The target is a DUF2513 domain-containing protein from Burkholderiaceae.

Target sequence: MKFEWDVARGILQAIEDSPQSRRDFDFSSLVIDAEVLHYHLELMSQRGLIETLRHSGLNMPYPQHSVISMRLDGHELLEVMRNDTMWGNIKATVKEKGLGLTLDAIKAAGAWLIHRAFTMHGGS

Starting nanobody, numbered sequentially along the chain: QVQLQESGGGLVQAGGSLRLSCVASGRSISNNVMVWFRQAPGKERKFVAAILYSITRYAESVKGRFTISRDNAKNTVHLQMNSLKPEDTAVYYCHSRHITTGEEYWGKGTQVTVSS

Predicted starting complex, target first:
């Protein structure tokens, strides 16, 4: 099963869009298989993007996660991934530089694109 | 094509406030970095403030006094200028740059005059 950053982005957006008073996060809008969802939740939790409660047992075909919250690293990552145009530019930048689409590459490309956008005296 | 029109300039006494508006037409500015520059007579154009999405940047000389904001529904950027000083006297220009294409557009400017 492959980890997809487009799926991870959608999970982070769904958590951010939820009311602060809610702990029931709804991922149905992602239109993905439940096993794929919980695979991403596990890896995202291991990477420190989100906090989850992990449930596993003899009668469970795969571990399931209840999302508690987005961690600060998740918020910082979503700052560059949230907008569709910026996210498209990040993926294009990473590909153009011959890099794999990794967390570090996404963060670096996002920071570079924001810095470039705010280069005031060179923007002629 | 994007056309930018500034408004809200005028004459104000030191310590006063003004609110500039920059209305864009032609295309959405939601994926543009929007910038306010100012130019005093005989001086180079200087950066004042910029906004992209919710991220803002300010020149040190205006931090705490000026606030940039955007209203994407109205395709408009605002500059709230408080605690105005005679040094803030300039023509204020709105600038737009698309984050993907790099296309740039300038407004014609609005005069701000702060009397002592």
């Amino acid at each position: 099963m492959k980890f997809e950053w487009d799926v991870a982005r959608g999970i982070l957006q769904a958590i951010e869009d939820s009311p602060q008073s809610r702990r029931d996060f709804d991922f149905s809008s992602l239109v993905i298989d439940a096993e794929v969802l919980h695979y991403h939740l596990e890896l995202m939790s291991q990477r420190g993007l989100i906090e989850t409660l992990r449930h596993s047992g003899l009668n469970m075909p795969y571990p399931q996660h209840s999302v508690i919250s987005m961690r600060l690293d998740g918020h910082e990552l979503l700052e560059v991934m949230r907008n569709d145009t910026m996210w498209g530019n990040i993926k294009a930048t990473v590909k153009e530089k011959g890099l794999g689409l990794t967390l570090d590459a996404i963060k670096a490309a996002g920071a570079w694109l924001i810095h470039r956008a705010f280069t005031m005296h060179g923007g002629s | 094509q994007v056309q930018l029109q500034e408004s809200g300039g005028g004459l104000v006494q030191a310590g006063g406030s003004l609110r500039l508006s920059c209305v864009a037409s032609g295309r959405s500015i939601s994926n543009n970095v929007m910038v306010w520059f100012r130019q005093a007579p005989g001086k180079e154009r200087k950066f004042v403030a910029a906004i992209l999405y919710s991220i803002t940047r300010y020149a040190e000389s205006v931090k705490g006094r000026f606030t940039i904001s955007r209203d994407n529904a109205k395709n408009t950027v605002h500059l709230q200028m408080n605690s105005l000083k005679p040094e803030d006297t300039a023509v204020y220009y709105c600038h737009s740059r698309h984050i993907t294409t790099g296309e740039e557009y300038w407004g014609k400017g609005t005069q701000v005059t702060v009397s002592s």

All structures and binding outcomes here come from computation, not from experimental measurement.

## Trial 1

What happens when the nanobody receives Val33Ser in CDR1 and Thr100Asp in CDR3?

Result: Predicted affinity increases, and this variant becomes the parent, the best design so far. Ser33 keeps valine's contacts with target Ala117 and Phe118 and adds a hydrogen bond to the Ala117 backbone. Asp100, like threonine, hydrogen-bonds to target Asn89. Elsewhere, binder Arg57 gains a salt bridge with target Glu79. The new polar contacts may help, but neither mutation can be credited alone.

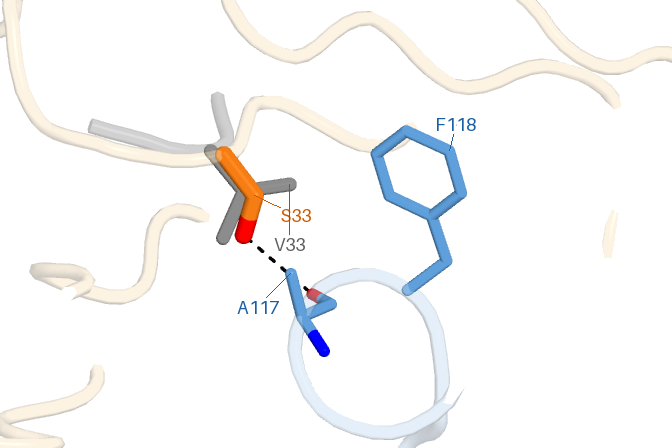
Val33Ser beside target Ala117 and Phe118, with the old side chain gray, the new one orange and target residues blue. These views use one predicted model apiece and draw its polar contacts as dashes; only those that persist from model to model count as bonds in the text.

## Trial 2

How does the parent respond to Arg57Leu in CDR2 with Asp100Asn in CDR3?

Result: Predicted affinity is far lower, and the parent stays. No reliable binding pose emerges, so the new contacts are unknown. Leucine cannot reproduce arginine's salt bridge with target Glu79, whereas asparagine could in principle still hydrogen-bond to target Asn89.

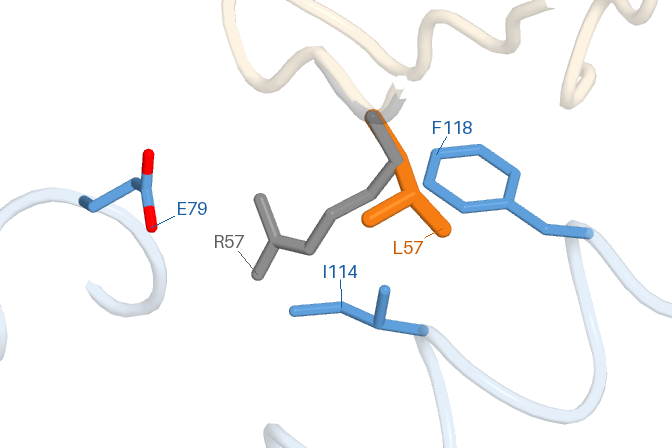
Arg57Leu, overlaid on the parent's pose, with target Glu79, Ile114 and Phe118.

## Trial 3

What does Ile55Asn do in CDR2?

Result: Predicted affinity decreases sharply, so the mutation is dropped. Ile55 lies against target Glu79, Ile114 and Phe118, and Asn55 keeps only the last two. The pose shifts, and binder Ser33 loses its hydrogen bond to target Ala117. A polar amide is probably a poor partner for this largely hydrophobic patch.

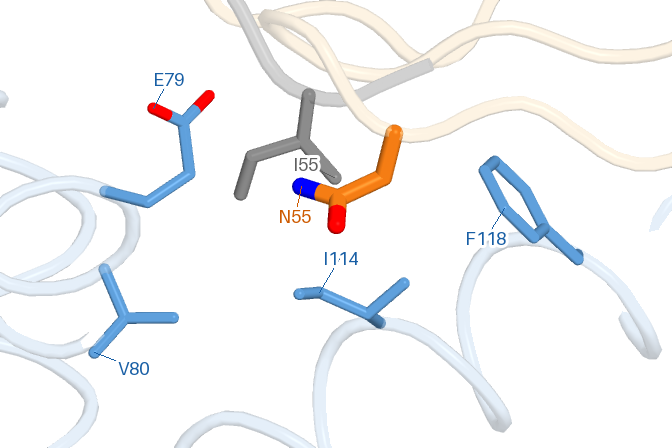
Ile55Asn with target Glu79, Val80, Ile114 and Phe118.

## Trial 4

What follows from Ala50Gly, which removes a methyl group in CDR2?

Result: Predicted affinity is higher, giving a new parent. Ala50 rests against target Phe118, while Gly50 only grazes it. Binder Phe47 now reaches that ring, although Ile55 loses it, and binder Arg45 and Ile99 gain contacts with target Met120 and Met86, respectively. The extra room may let Phe118 settle closer to the nanobody framework.

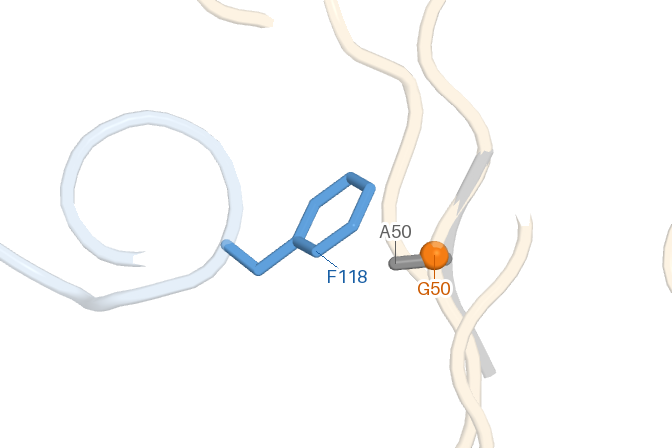
Ala50Gly beside target Phe118.

## Trial 5

How do Ser33Tyr in CDR1 and Leu52Ile in CDR2 fare together?

Result: Predicted affinity is about the same, and the parent is kept. Tyr33 gives up the hydrogen bond to target Ala117 but adds contacts with target Met86 and Ile114. Ile52 retains target Phe118 and also reaches Ile114. The pose shifts, taking binder Phe37 and Arg45 off target Met120. The new packing may offset these losses.

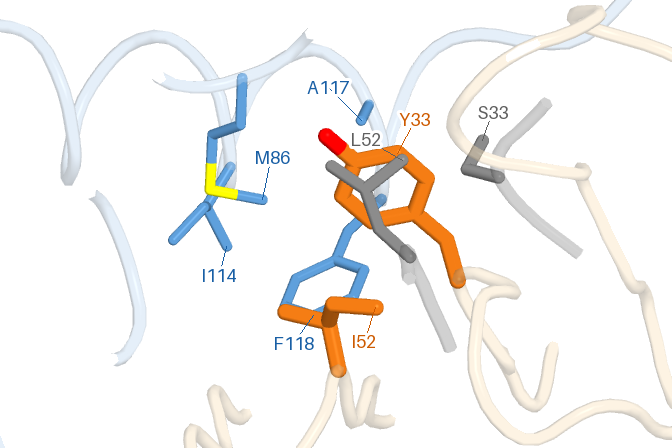
Ser33Tyr and Leu52Ile with target Met86, Ile114, Ala117 and Phe118.

## Trial 6

What is the effect of Val35Glu in CDR1?

Result: Predicted affinity decreases, and Val35 stays. Glu35 still touches target Phe118 and adds hydrogen bonds to the backbone and side chain of target Thr119. However, binder Phe47 loses Phe118, Arg45 loses target Met120, and Arg97 loses a hydrogen bond to the target Arg116 backbone. The new bonds probably cannot repay these losses and the cost of stripping water from a carboxylate.

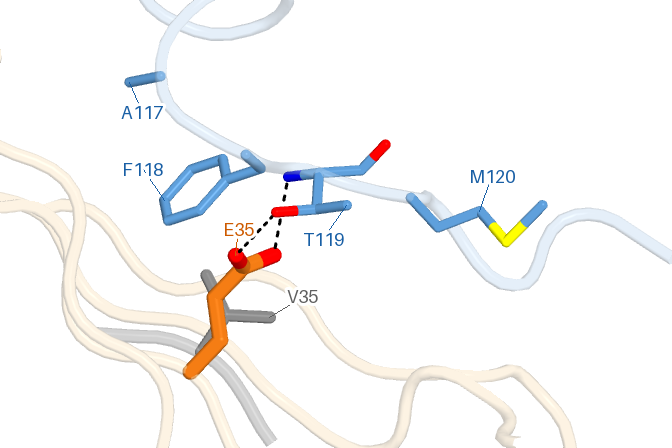
Val35Glu with target Ala117, Phe118, Thr119 and Met120.

## Trial 7

What about Val35Met in CDR1 combined with Tyr53Asn in CDR2?

Result: The pair has much lower predicted affinity and is discarded. Met35 meets target Phe118 as valine does. Asn53 keeps tyrosine's contact with target Asn83 but no longer reaches Met86. Binder Phe47 loses Phe118, and the salt bridge from binder Arg57 to target Glu79 disappears. Either the longer side chain at 35 or the missing ring at 53 could be responsible.

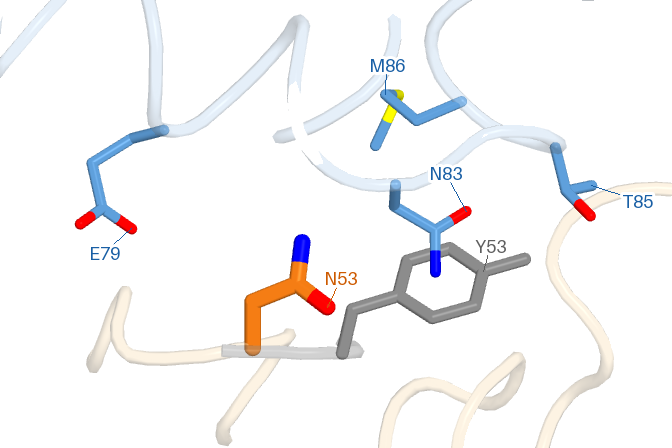
Tyr53Asn with target Glu79, Asn83, Thr85 and Met86.

## Trial 8

What does Arg57Leu do on its own?

Result: Predicted affinity is far lower, so Arg57 remains. Leu57 still touches target Phe118 but loses both the Glu79 salt bridge and the Ile114 contact. Arginine seems to suit this site because its long chain lies along hydrophobic residues while its charged tip reaches the acid. This mutation could also account for much of the loss in trial 2.

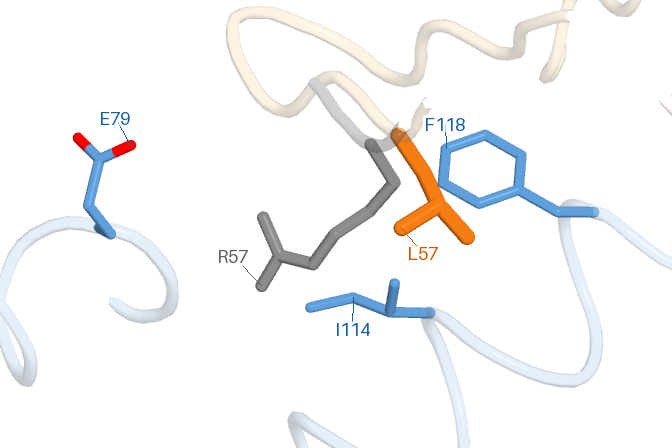
Arg57Leu with target Glu79, Ile114 and Phe118.

## Trial 9

How does the design change with Tyr53Phe, which removes a hydroxyl in CDR2?

Result: Predicted affinity increases, and the variant takes over as parent. Phe53 keeps the contacts with target Asn83 and Met86 and adds Thr85. Binder Leu52 now touches Met86, while binder Ile99 trades Met86 for target Asn89. The hydroxyl makes no hydrogen bond to the target in the previous parent, so the plain ring may fit more snugly at little cost.

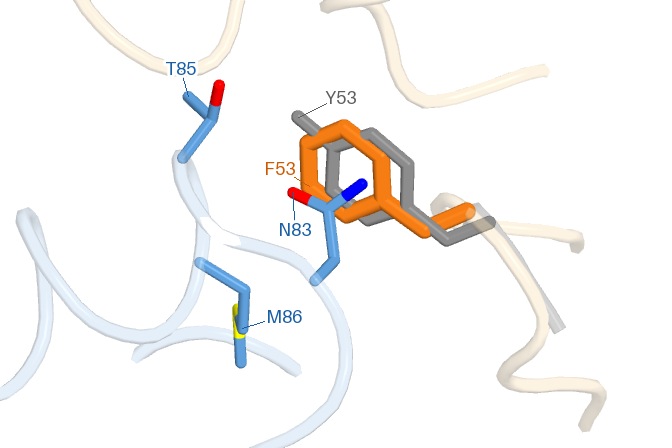
Tyr53Phe with target Asn83, Thr85 and Met86.

## Trial 10

What comes of pairing the CDR1 reversion Ser33Val with Glu104Ala in CDR3?

Result: Predicted affinity decreases steeply, and neither mutation is kept. Val33 contacts target Ala117 and Phe118, but its side chain cannot make serine's hydrogen bond. Glu104 only brushes target His121, and Ala104 touches Gly122 instead. Binder Phe37 and Arg45 also lose target Met120. This fits a benefit from Ser33, as trial 1 suggests, although Glu104Ala may share the blame.

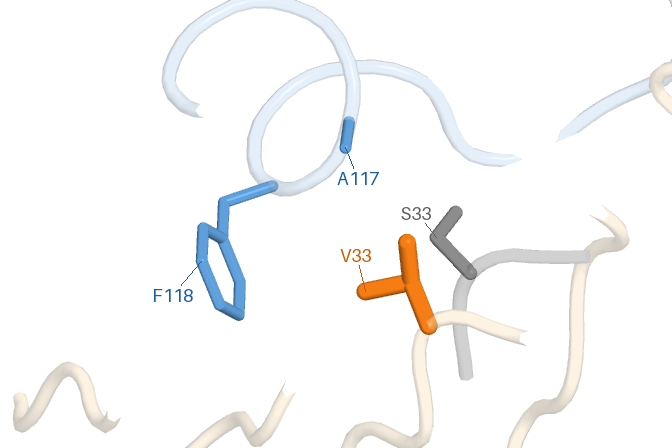
Ser33Val beside target Ala117 and Phe118.

## Trial 11

How does the parent take Asn31Asp in CDR1 with the CDR2 reversion Gly50Ala?

Result: Predicted affinity is lower, leaving the parent in place. Asp31 sits more closely against target Thr85 than asparagine does. Ala50 regains its contact with target Phe118, and binder Phe47 loses its own. That reverses a change seen in trial 4 and points to the methyl group, though Asp31 may contribute.

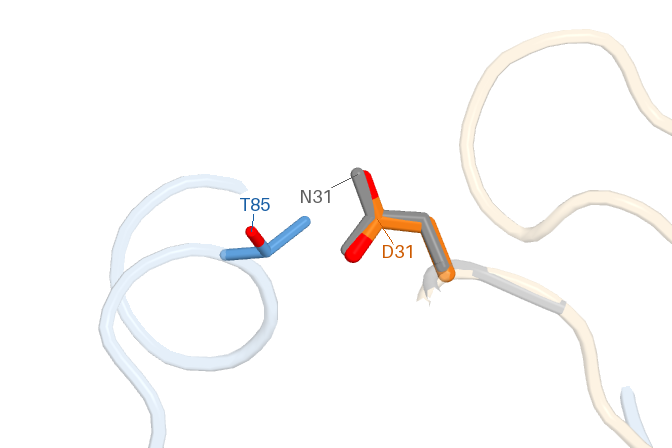
Asn31Asp beside target Thr85.

## Trial 12

What if Gly50Ala comes with Arg97Tyr in CDR3?

Result: This combination has far lower predicted affinity and is set aside. Ala50 again touches target Phe118. Tyr97 exchanges arginine's contact with target His121 for Ala117 and Met120, while binder Phe37 and Arg45 lose Met120 and Val35 loses Phe118. The ring may displace the framework from Met120, but its effect cannot be separated from that of Ala50.

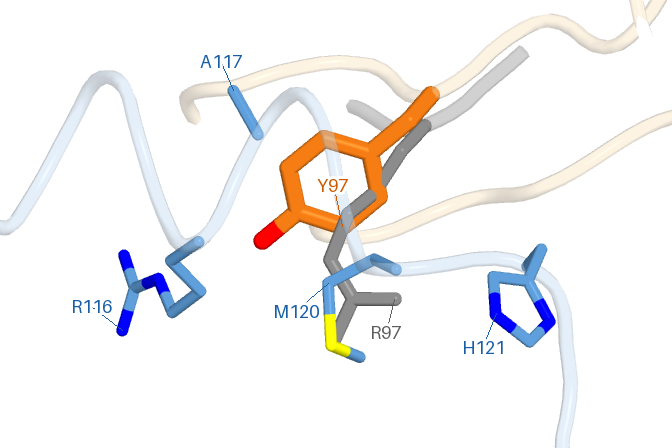
Arg97Tyr with target Arg116, Ala117, Met120 and His121.

## Trial 13

What happens with Gly102Glu in CDR3?

Result: Predicted affinity is essentially unchanged, and the parent stays. Gly102 has no consistent target contact, whereas Glu102 lies against target Arg116 and forms a salt bridge with it. The contacts do not explain the absence of a gain, though salt bridges exposed to water often contribute little.

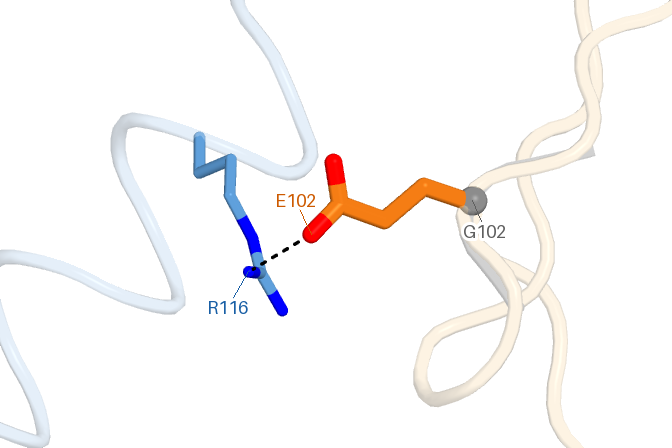
Gly102Glu beside target Arg116.

## Trial 14

What is the effect of Leu52Thr in CDR2?

Result: There is a large decrease in predicted affinity, so Leu52 is retained. Leucine touches both Met86 and Phe118 of the target, and the threonine variant yields no dependable pose. Since isoleucine is tolerated alongside Tyr33 in trial 5, threonine is probably too small or too polar for this spot.

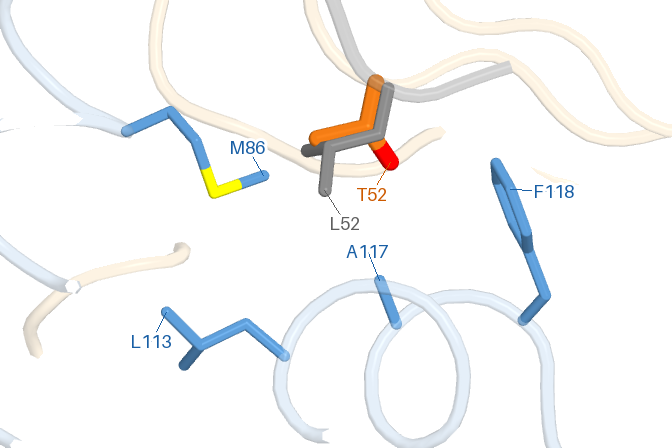
Leu52Thr with target Met86, Leu113, Ala117 and Phe118.

## Trial 15

How does Phe53Asp fare in CDR2?

Result: Predicted affinity decreases, and Phe53 stays. Asp53 gains a hydrogen bond to target Asn83 but loses Thr85 and Met86. The salt bridge between binder Arg57 and target Glu79 also breaks. Both Asp53 and the Asn53 of trial 7 miss Met86, suggesting that a ring covering it matters more than a polar contact.

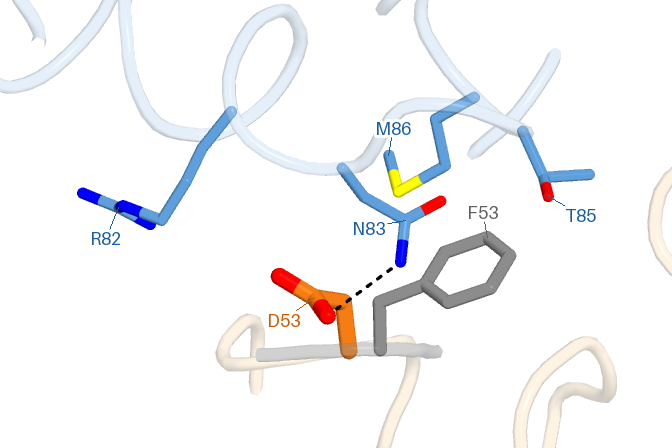
Phe53Asp with target Arg82, Asn83, Thr85 and Met86.

## Trial 16

What does Ile51Leu do in CDR2?

Result: Predicted affinity hardly moves, and the parent is kept. Both side chains make only glancing contact with target Phe118, so this conservative swap probably leaves the interface much as it is.

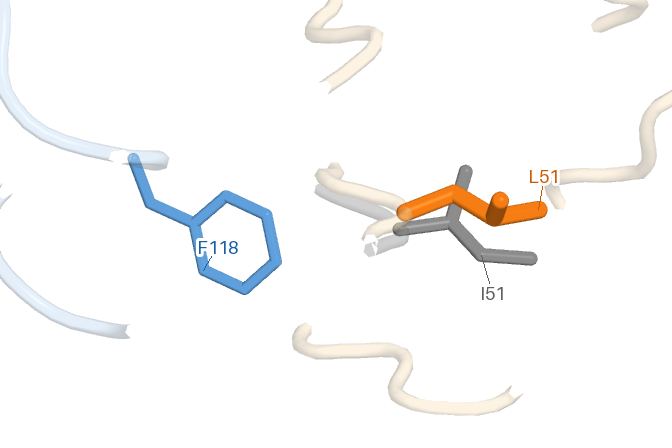
Ile51Leu near target Phe118.

## What the target wants

The best design comes from trial 9 and carries Val33Ser, Ala50Gly, Tyr53Phe and Thr100Asp. Its modelled interface is confident, and its predicted affinity is far higher than that of the starting nanobody.

Final sequence: QVQLQESGGGLVQAGGSLRLSCVASGRSISNNSMVWFRQAPGKERKFVAGILFSITRYAESVKGRFTISRDNAKNTVHLQMNSLKPEDTAVYYCHSRHIDTGEEYWGKGTQVTVSS

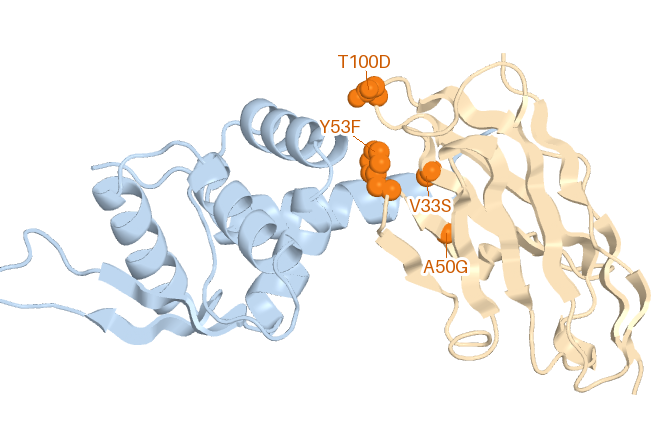
The final complex, with the target pale blue, the binder pale orange and side chains that differ from the start as orange spheres.

The predictions favor a hydrophobic cradle for target Phe118, formed by binder Val35, Phe47 and Leu52, with Gly50 leaving room. They favor a nonpolar aromatic ring at binder position 53 over target Asn83, Thr85 and Met86, and a hydrophobic residue at 55 against target Ile114. Binder Phe37, Arg45 and Trp106 surround target Met120 in the final model.

Among polar contacts, the best supported is the salt bridge from binder Arg57 to target Glu79. Binder Ser33 hydrogen-bonds to the target Ala117 backbone and Asp100 to target Asn89, although neither is tested alone and Tyr33 with Ile52 does about as well.

The predictions argue against leucine at binder position 57, alanine at 50, glutamate at 35 and small polar residues at 52, 53 or 55. An added hydrogen bond or salt bridge does not reliably raise predicted affinity, especially when it comes at the expense of packing around target Met86, Phe118 or Met120.